A methionine near the C-terminal end of the target sat at the center of this site, on a helix that offered both hydrophobic and positively charged side chains. The target was a Post-SET domain-containing protein from Saprolegniaceae, possibly a single domain of it, and the binder was a three-helix miniprotein of 72 residues. All structures and binding effects described here were computed, and none was tested in the laboratory.

Target sequence: MRAVVRFQFPTTTMSILFRTLRRPATARAFSTHPSIVALRQVDPASPQNATDTYFVRTLSPGYSSCIAAKDLKVDDRIGSTVGTVYSTPTRFTIQMALDKHVEIFGGMQYANHHCNPNASFLMSESDPTVTLVAIKPIAKGDHITFDYDTTEWDMDEKFSCNCGDAACRHEIRGAKHIGDAETLRLLPNFSPSVMRSLLKHKLVQG

Starting binder: SYDDLTPEEKAERLKKFDKFVKKQVKKILKAKKKGDEKKIDEGLSKIMNYPDAQFYSADVKRELFNIAKSAS

In silico complex, binder last:
């Protein structure tokens, strides 16, 4: 499986260049100052990115993954953290409301996308606490994944997914761009922000 | 906290949430007929910020989509 995570660029090469990022110049992350992103994140493999439940493993330069440190069952809380809210997205933010993006740390920011994921984020539009929960059994050593379209409404820059699942959407652009109603019904645990946007889109666009 | 609730208490809270959602959807549909996007947003905001709404997600998502679909 190969997952491309928009939050994981090579830190030494790309962090200084975020204002002129080659790809994010056309992406939503673009309104974000690279210095804001760089000031708060530590090395992916740092102990600060690990708990008894998970740790972060670097797969290749600029690509890291959140890995289960033990077996997890459905509804287990993988982790919870209070994030920092920005009005525009950054490399490590998750959208929490139309114009609110919560940057998280402590390792869960390295959970990669999968179109048939084993976890979901529980979020609020007003409380910057985010909680990652298992929605399937997760074996020790497995990647902890969620579906980015469950938290992001409209991404300026799409990315290619090659997770290999039969349900793979291949392009990940935010929930707005999922045209198939049955796919939308089957995706788990949309954030309140995405749910609001889906409902407004259907109610207004009709 | 929500995790400390009995199954019966969770079911009772879900019933209250359902009733609240149905009331807000009626207001939203009325606002849609008037083209009042601010009132649509207000109604959606009340639903999405209902206490502990994050714990009602899968079943409520399905219900909200069915309600929104029938209104289109």
């Amino acid at each position: 499986m190969r997952a491309v995570v928009r939050f994981q660029f090579p830190t030494t090469t790309m962090s200084i260049l975020f204002r002129t990022l080659r790809r994010p110049a056309t992406a939503r992350a673009f309104s974000t100052h690279p210095s804001i992103v760089a000031l708060r994140q530590v090395d992916p493999a740092s102990p600060q990115n690990a708990t008894d439940t998970y740790f972060v493993r670097t797969l290749s330069p600029g690509y890291s993954s959140c890995i289960a440190a033990k077996d997890l069952k459905v509804d287990d809380r993988i982790g919870s953290t209070v994030g920092t809210v920005y009005s525009t997205p950054t490399r490590f933010t998750i959208q929490m409301a139309l114009d609110k993006h919560v940057e998280i740390f402590g390792g869960m920011q390295y959970a990669n996308h999968h179109c048939n994921p084993n976890a979901s984020f529980l979020m609020s539009e007003s409380d910057p606490t985010v909680t990652l929960v298992a929605i399937k059994p997760i074996a020790k050593g497995d990647h902890i994944t969620f579906d980015y379209d469950t938290t992001e409404w409209d991404m300026d820059e799409k990315f290619s997914c090659n997770c290999g699942d039969a349900a793979c959407r291949h392009e990940i652009r935010g929930a707005k761009h999922i045209g198939d109603a049955e796919t939308l019904r089957l995706l788990p645990n949309f954030s309140p922000s995405v749910m609001r946007s889906l409902l407004k889109h259907k109610l207004v666009q009709g | 906290s929500y995790d400390d609730l009995t199954p019966e208490e969770k079911a009772e809270r879900l019933k209250k949430f359902d009733k609240f959602v149905k009331k807000q959807v009626k207001k939203i549909l009325k606002a849609k007929k008037k083209g009042d996007e601010k009132k649509i947003d207000e109604g959606l905001s009340k639903i999405m910020n209902y206490p502990d709404a994050q714990f009602y997600s899968a079943d409520v998502k399905r219900e909200l989509f069915n309600i929104a679909k029938s209104a289109s």

Each trial was compared with the baseline, the best design up to that point. Residue numbers above 72 belong to the target, and the rest to the binder.

## Trial 1: positions 41 and 64

The first trial changed aspartate 41 to proline and leucine 64 to phenylalanine. Asp41 had formed a salt bridge with target Lys200, and Leu64 had rested against Met195 and Leu199. The pair was far inferior by the score, and no reliable binding arrangement emerged. Proline may have disrupted helix 2, but its effect could not be separated from that of the bulky ring.

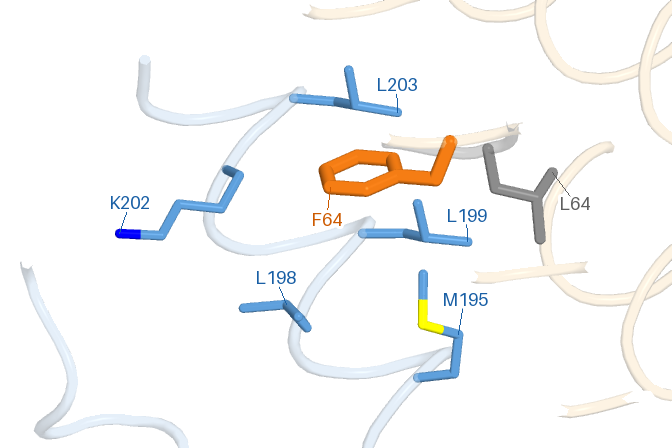
Leucine 64 to phenylalanine, with the old side chain in gray, the new in orange, and target residues including Met195 and Leu199 in blue. Throughout, dashed lines are the polar contacts of just the one model drawn; the text goes by what most predictions agree on, which may be fewer bonds.

## Trial 2: position 40

Changing isoleucine 40 to methionine altered a residue that only grazed target Val204. The replacement was predicted to be harmless but no help. Met40 reached Leu203 while Leu44 and Met48 lost some packing, so gains and losses may have canceled.

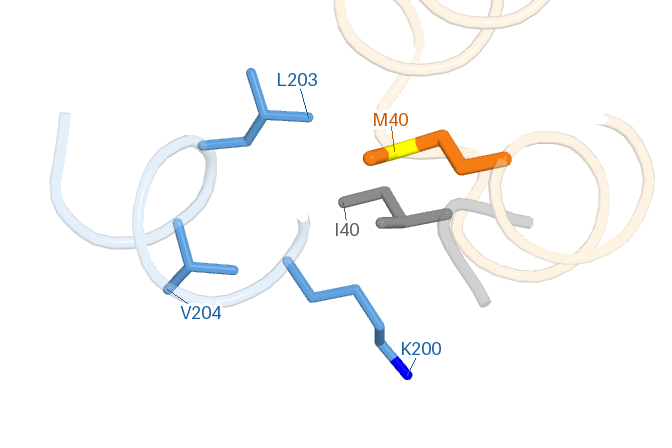
Isoleucine 40 to methionine, beside target Lys200, Leu203 and Val204.

## Trial 3: position 64

Next came leucine 64 to methionine, at the contact with target Met195 and Leu199. The design was level with the baseline by the score. Met64 kept both partners and added Leu198, which Phe65 lost, suggesting that packing was merely redistributed.

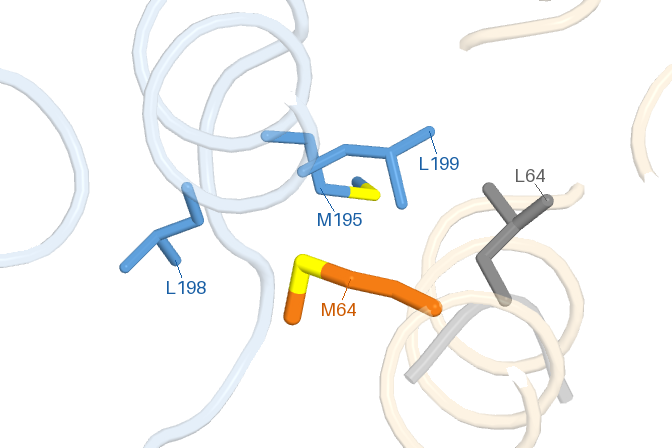
Leucine 64 to methionine, with target Met195, Leu198 and Leu199.

## Trial 4: position 44

This trial changed leucine 44 to isoleucine, where the leucine had lain against target Arg196, Leu199 and Lys200. The result was superior by the score and became the baseline. Ile44 retained Leu199 and Lys200. On helix 1, Val25 gained Leu203 and Lys32 hydrogen-bonded to the Val204 backbone, although Asp3 lost its salt bridge to Arg77. Branching closer to the backbone may have seated the binder better while keeping the contact hydrophobic.

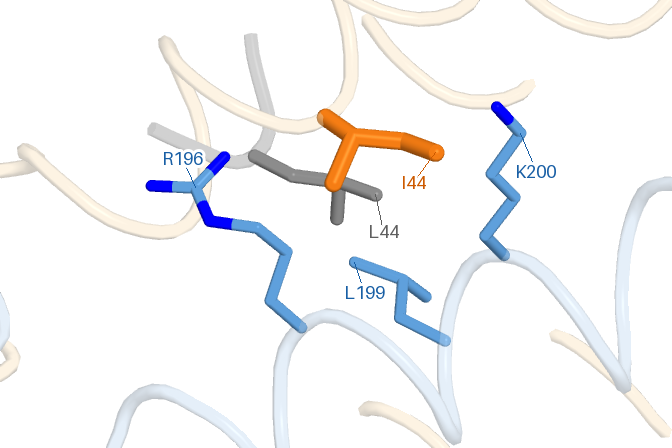
Leucine 44 to isoleucine, with target Arg196, Leu199 and Lys200.

## Trial 5: positions 32 and 64

Lysine 32 to arginine was paired with leucine 64 to lysine. Lys32 had held target Val204, and Leu64 had touched Leu199. Together they were expected neither to help nor to hurt. The binder shifted, Arg32 bonded to the Leu203 backbone, and Lys64 found no lasting partner. New packing by Leu29 and Ile44 may have compensated.

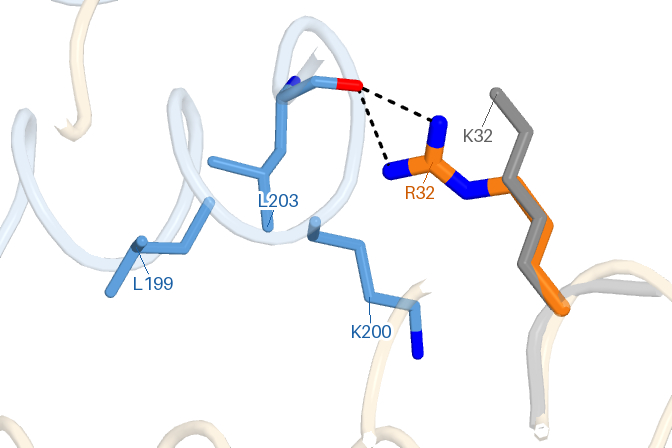
Lysine 32 to arginine near target Leu199, Lys200 and Leu203, with the old binder overlaid on the new pose.

## Trial 6: position 24

The replacement of glutamine 24 to isoleucine involved a residue with no consistent target contact. It was predicted to be neutral. Ile24 likewise stayed clear of the target, which probably explained the indifference.

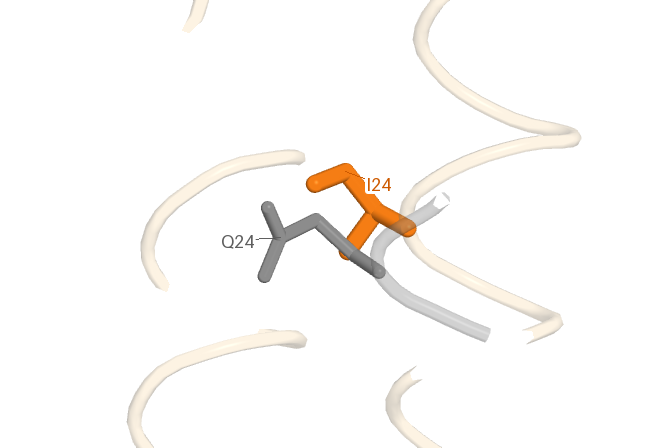
Glutamine 24 to isoleucine, with no target residue near enough to draw.

## Trial 7: position 44

Isoleucine 44 to aspartate put a charge where the binder had met target Leu199 and Lys200. This was predicted to be very harmful, and the complex could not be modeled with confidence. Despite the basic residues nearby, the position apparently needed a nonpolar surface, since burying a carboxylate strips it of water.

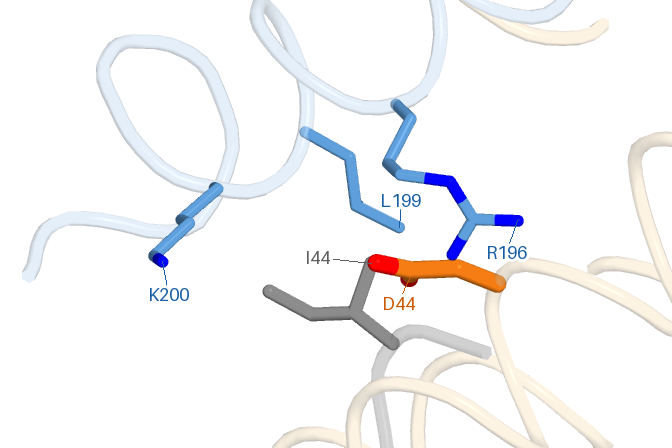
Isoleucine 44 to aspartate, with target Arg196, Leu199 and Lys200.

## Trial 8: position 32

Here the change was lysine 32 to tyrosine. The lysine had leaned on target Val204 and bonded to its backbone. By the score, the variant was far inferior. Tyr32 still touched Val204 but made no hydrogen bond, and Val25 lost Leu203. A rigid ring probably could not aim its donor at the backbone as a flexible side chain could.

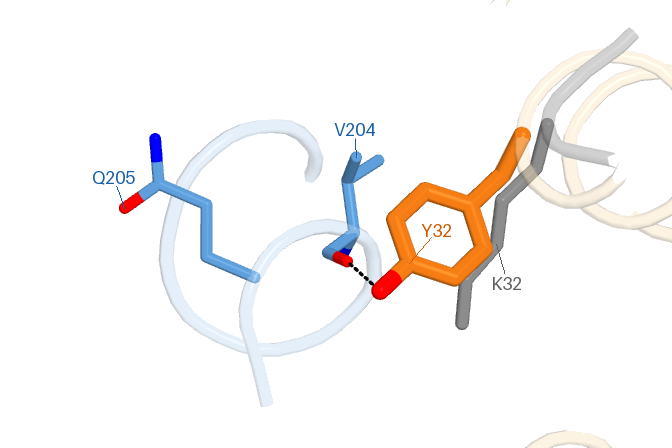
Lysine 32 to tyrosine near target Val204 and Gln205, with the old binder overlaid on the new pose.

## Trial 9: positions 48 and 64

Methionine 48 to leucine came with leucine 64 to valine. Met48 had covered target Pro192, Met195 and Arg196, while Leu64 had touched Leu199. The pair was predicted to be helpful, and both were carried forward. Leu48 kept only Arg196, Val64 reached Leu199 and Leu203, and Ile44 and Lys61 gained packing. The more compact side chains may have let the helices settle closer, though neither could be credited alone.

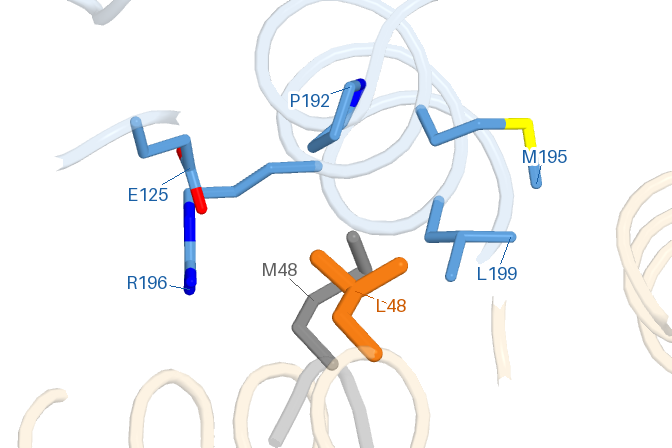
Methionine 48 to leucine, among target residues including Pro192, Met195 and Arg196.

## Trial 10: position 51

Proline 51 to methionine changed a loop residue that had no stable hold on the target. It was expected to hurt. Met51 reached Met195, but the binder moved, Val60 lost Met195 and Leu199, and Lys61 lost its bond to the Arg185 backbone. The new contact seemingly displaced better ones, and the loop may also have needed proline's stiffness.

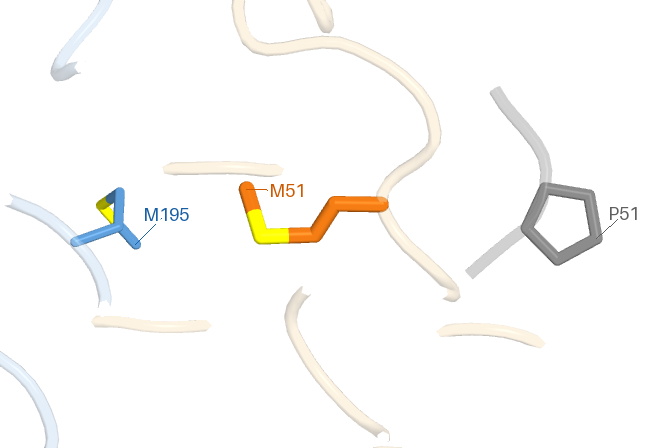
Proline 51 to methionine near target Met195, with the old binder overlaid on the new pose.

## Trial 11: position 60

Valine 60 to methionine lengthened a side chain that had contacted target Met195 and Leu199. Superior by the score, this design became the baseline. Met60 touched only Met195, and the binder repositioned. Leu29 met Val204 and Lys32 gained bonds to the Leu199 and Lys200 backbone, while Val25, Ile28 and Ile40 lost contacts. The benefit plausibly came from this new seating of helix 1.

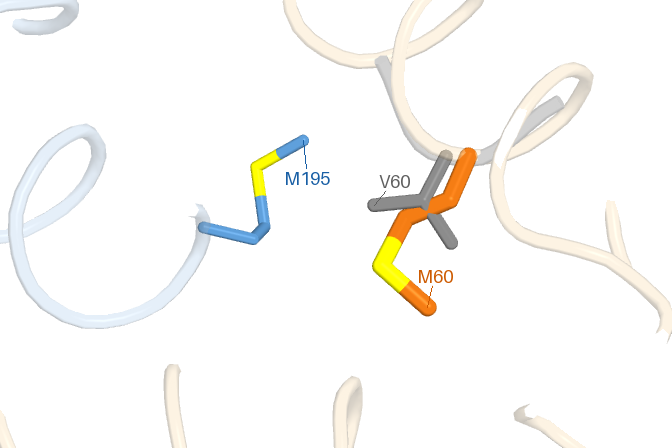
Valine 60 to methionine near target Met195, with the old binder overlaid on the new pose.

## Trial 12: position 51

Proline 51 to methionine was repeated on the new baseline, where the proline still lacked a target partner. It was expected to hurt greatly. Met51 again reached Met195 and the binder shifted, losing the recent contacts of Leu29 and Lys32. The methionine probably interfered with the seating that Met60 had brought.

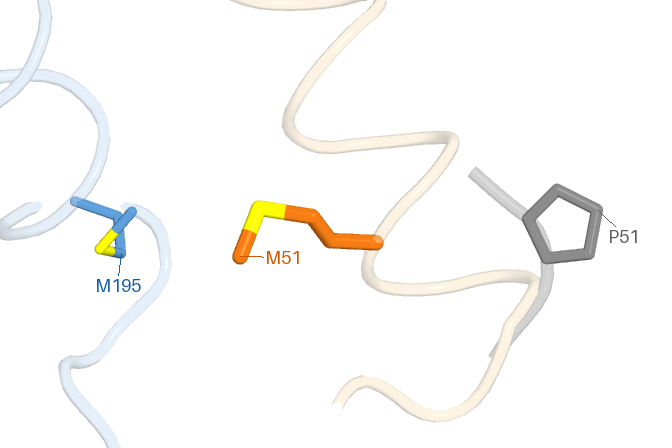
Proline 51 to methionine and target Met195, with the previous binder superimposed on the new pose.

## Trial 13: position 54

Glutamine 54 to phenylalanine enlarged a residue that had just brushed target Leu122 and Met123. The replacement was predicted to be very harmful. Phe54 lay against Leu122, but the binder moved and the same Leu29 and Lys32 contacts disappeared. A local gain apparently cost more across the interface.

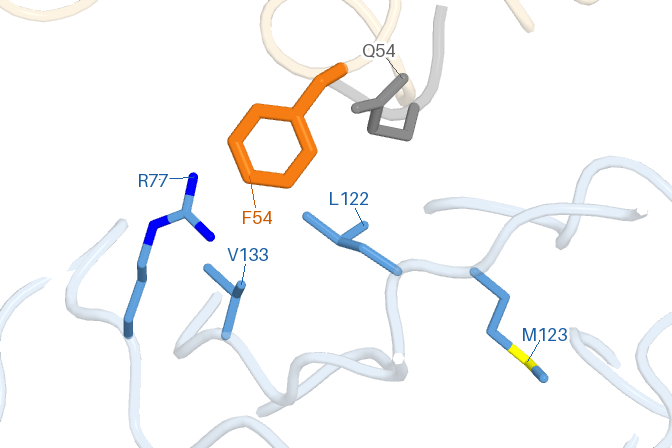
Glutamine 54 to phenylalanine, with target Arg77, Leu122, Met123 and Val133.

## Trial 14: positions 16 and 51

Lysine 16 to leucine accompanied proline 51 to methionine. Neither original residue had steadily engaged the target. The design was far inferior by the score. Leu16 stayed off the target, while Met51 met Met195 with the familiar shift and losses. The resemblance to trial 12 pointed to Met51 as the likely cause.

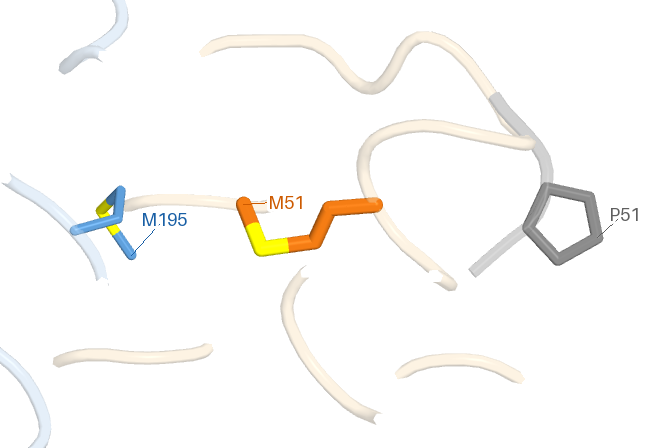
Proline 51 to methionine beside target Met195, with the old binder laid over the new pose.

## Trial 15: positions 49 and 59

This trial changed asparagine 49 to glutamate and aspartate 59 to glutamate, both at positions without persistent target contacts. The combination was expected to hurt badly. Neither glutamate engaged the target, yet Leu29 lost Val204 and Lys32 lost its bonds to Leu199 and Lys200. The local contacts did not explain why.

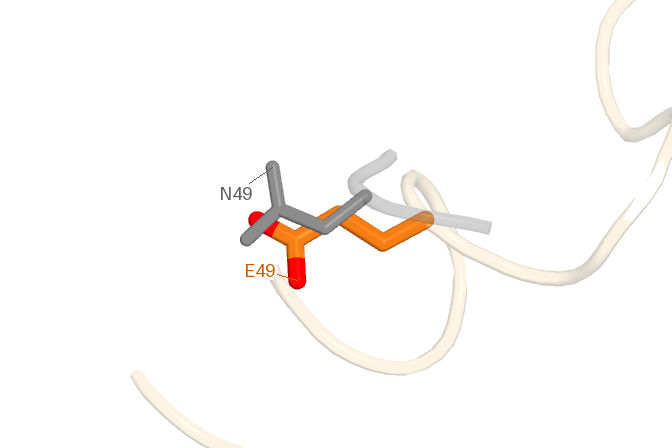
Asparagine 49 to glutamate, with no target residue near enough to draw.

## Trial 16: position 44

Isoleucine 44 to lysine altered the residue nestled among target Arg196, Leu199 and Lys200. It was predicted to be severely harmful, leaving no dependable bound arrangement. Lysine may have been repelled by its basic neighbors, but aspartate had fared similarly, so burying either charge was the likelier problem.

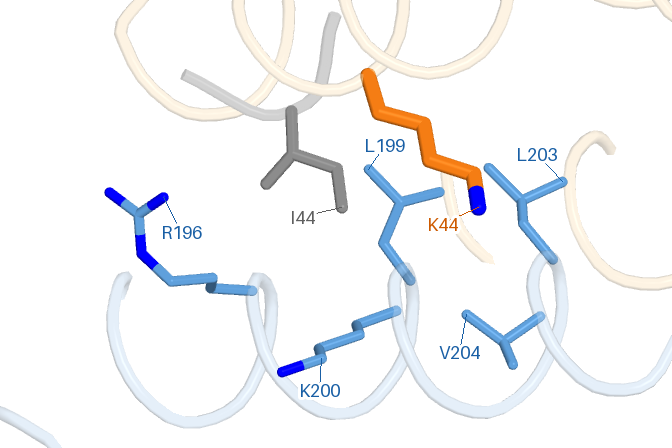
Isoleucine 44 to lysine, among target residues including Arg196, Leu199 and Lys200.

## Trial 17: positions 32 and 45

Lysine 32 to arginine was combined with serine 45 to phenylalanine. Lys32 had bonded to the target backbone at Leu199, Lys200 and Val204, and Ser45 had bonded to Arg196. By the score, the result was far inferior. Arg32 bonded to the backbone at Leu203 and Val204, and Phe45 found no regular partner. Arginine had been tolerated in trial 5, which cast suspicion on Phe45, but the different baseline and paired replacements left the cause unsettled.

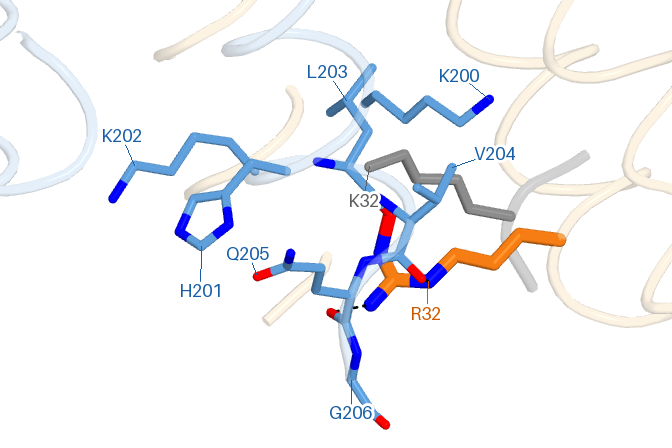
Lysine 32 to arginine, alongside target residues Lys200 through Gly206.

## The resulting design

The best design came from trial 11 and was far superior to the start by the score, with a confidently modeled interface. It carried leucine 44 to isoleucine, methionine 48 to leucine, valine 60 to methionine and leucine 64 to valine.

Final binder: SYDDLTPEEKAERLKKFDKFVKKQVKKILKAKKKGDEKKIDEGISKILNYPDAQFYSADMKREVFNIAKSAS

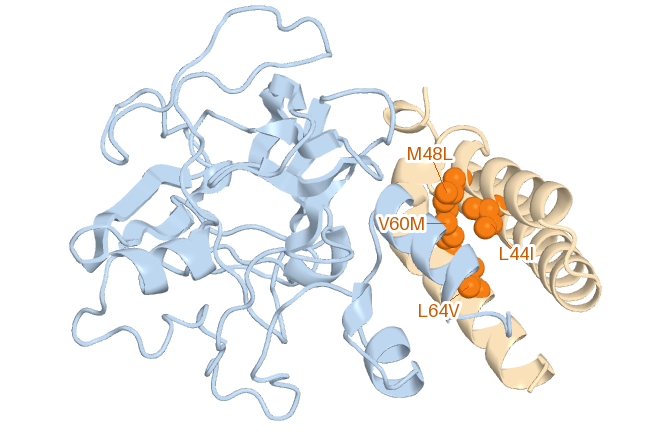
The final complex, with the target in pale blue, the binder in pale orange, and side chains that differ from the start as orange spheres.

The predictions favored an aliphatic face against the target helix bearing Met195 and Leu199. Isoleucine was the best residue tried at binder position 44, methionine was preferred to valine at 60, and Leu48 with Val64 helped as a pair, although 64 tolerated other side chains.

Polar contacts surrounded this face. Position 32 appeared to need a long, flexible hydrogen-bond donor for the target backbone, a role that lysine filled. Glu37 and Asp41 paired with Lys200, Ser45 bonded to Arg196, Ser57 to Asn189, and Lys61 to the backbone of Arg185 and Leu187, while Phe55 and Phe65 added packing. None of these supporting residues was tested alone.

The predictions disfavored charge at position 44, tyrosine at 32, methionine in place of Pro51 and phenylalanine at 54. Above all, they favored preserving the seating of the whole binder over adding a hydrophobic contact that disturbed it.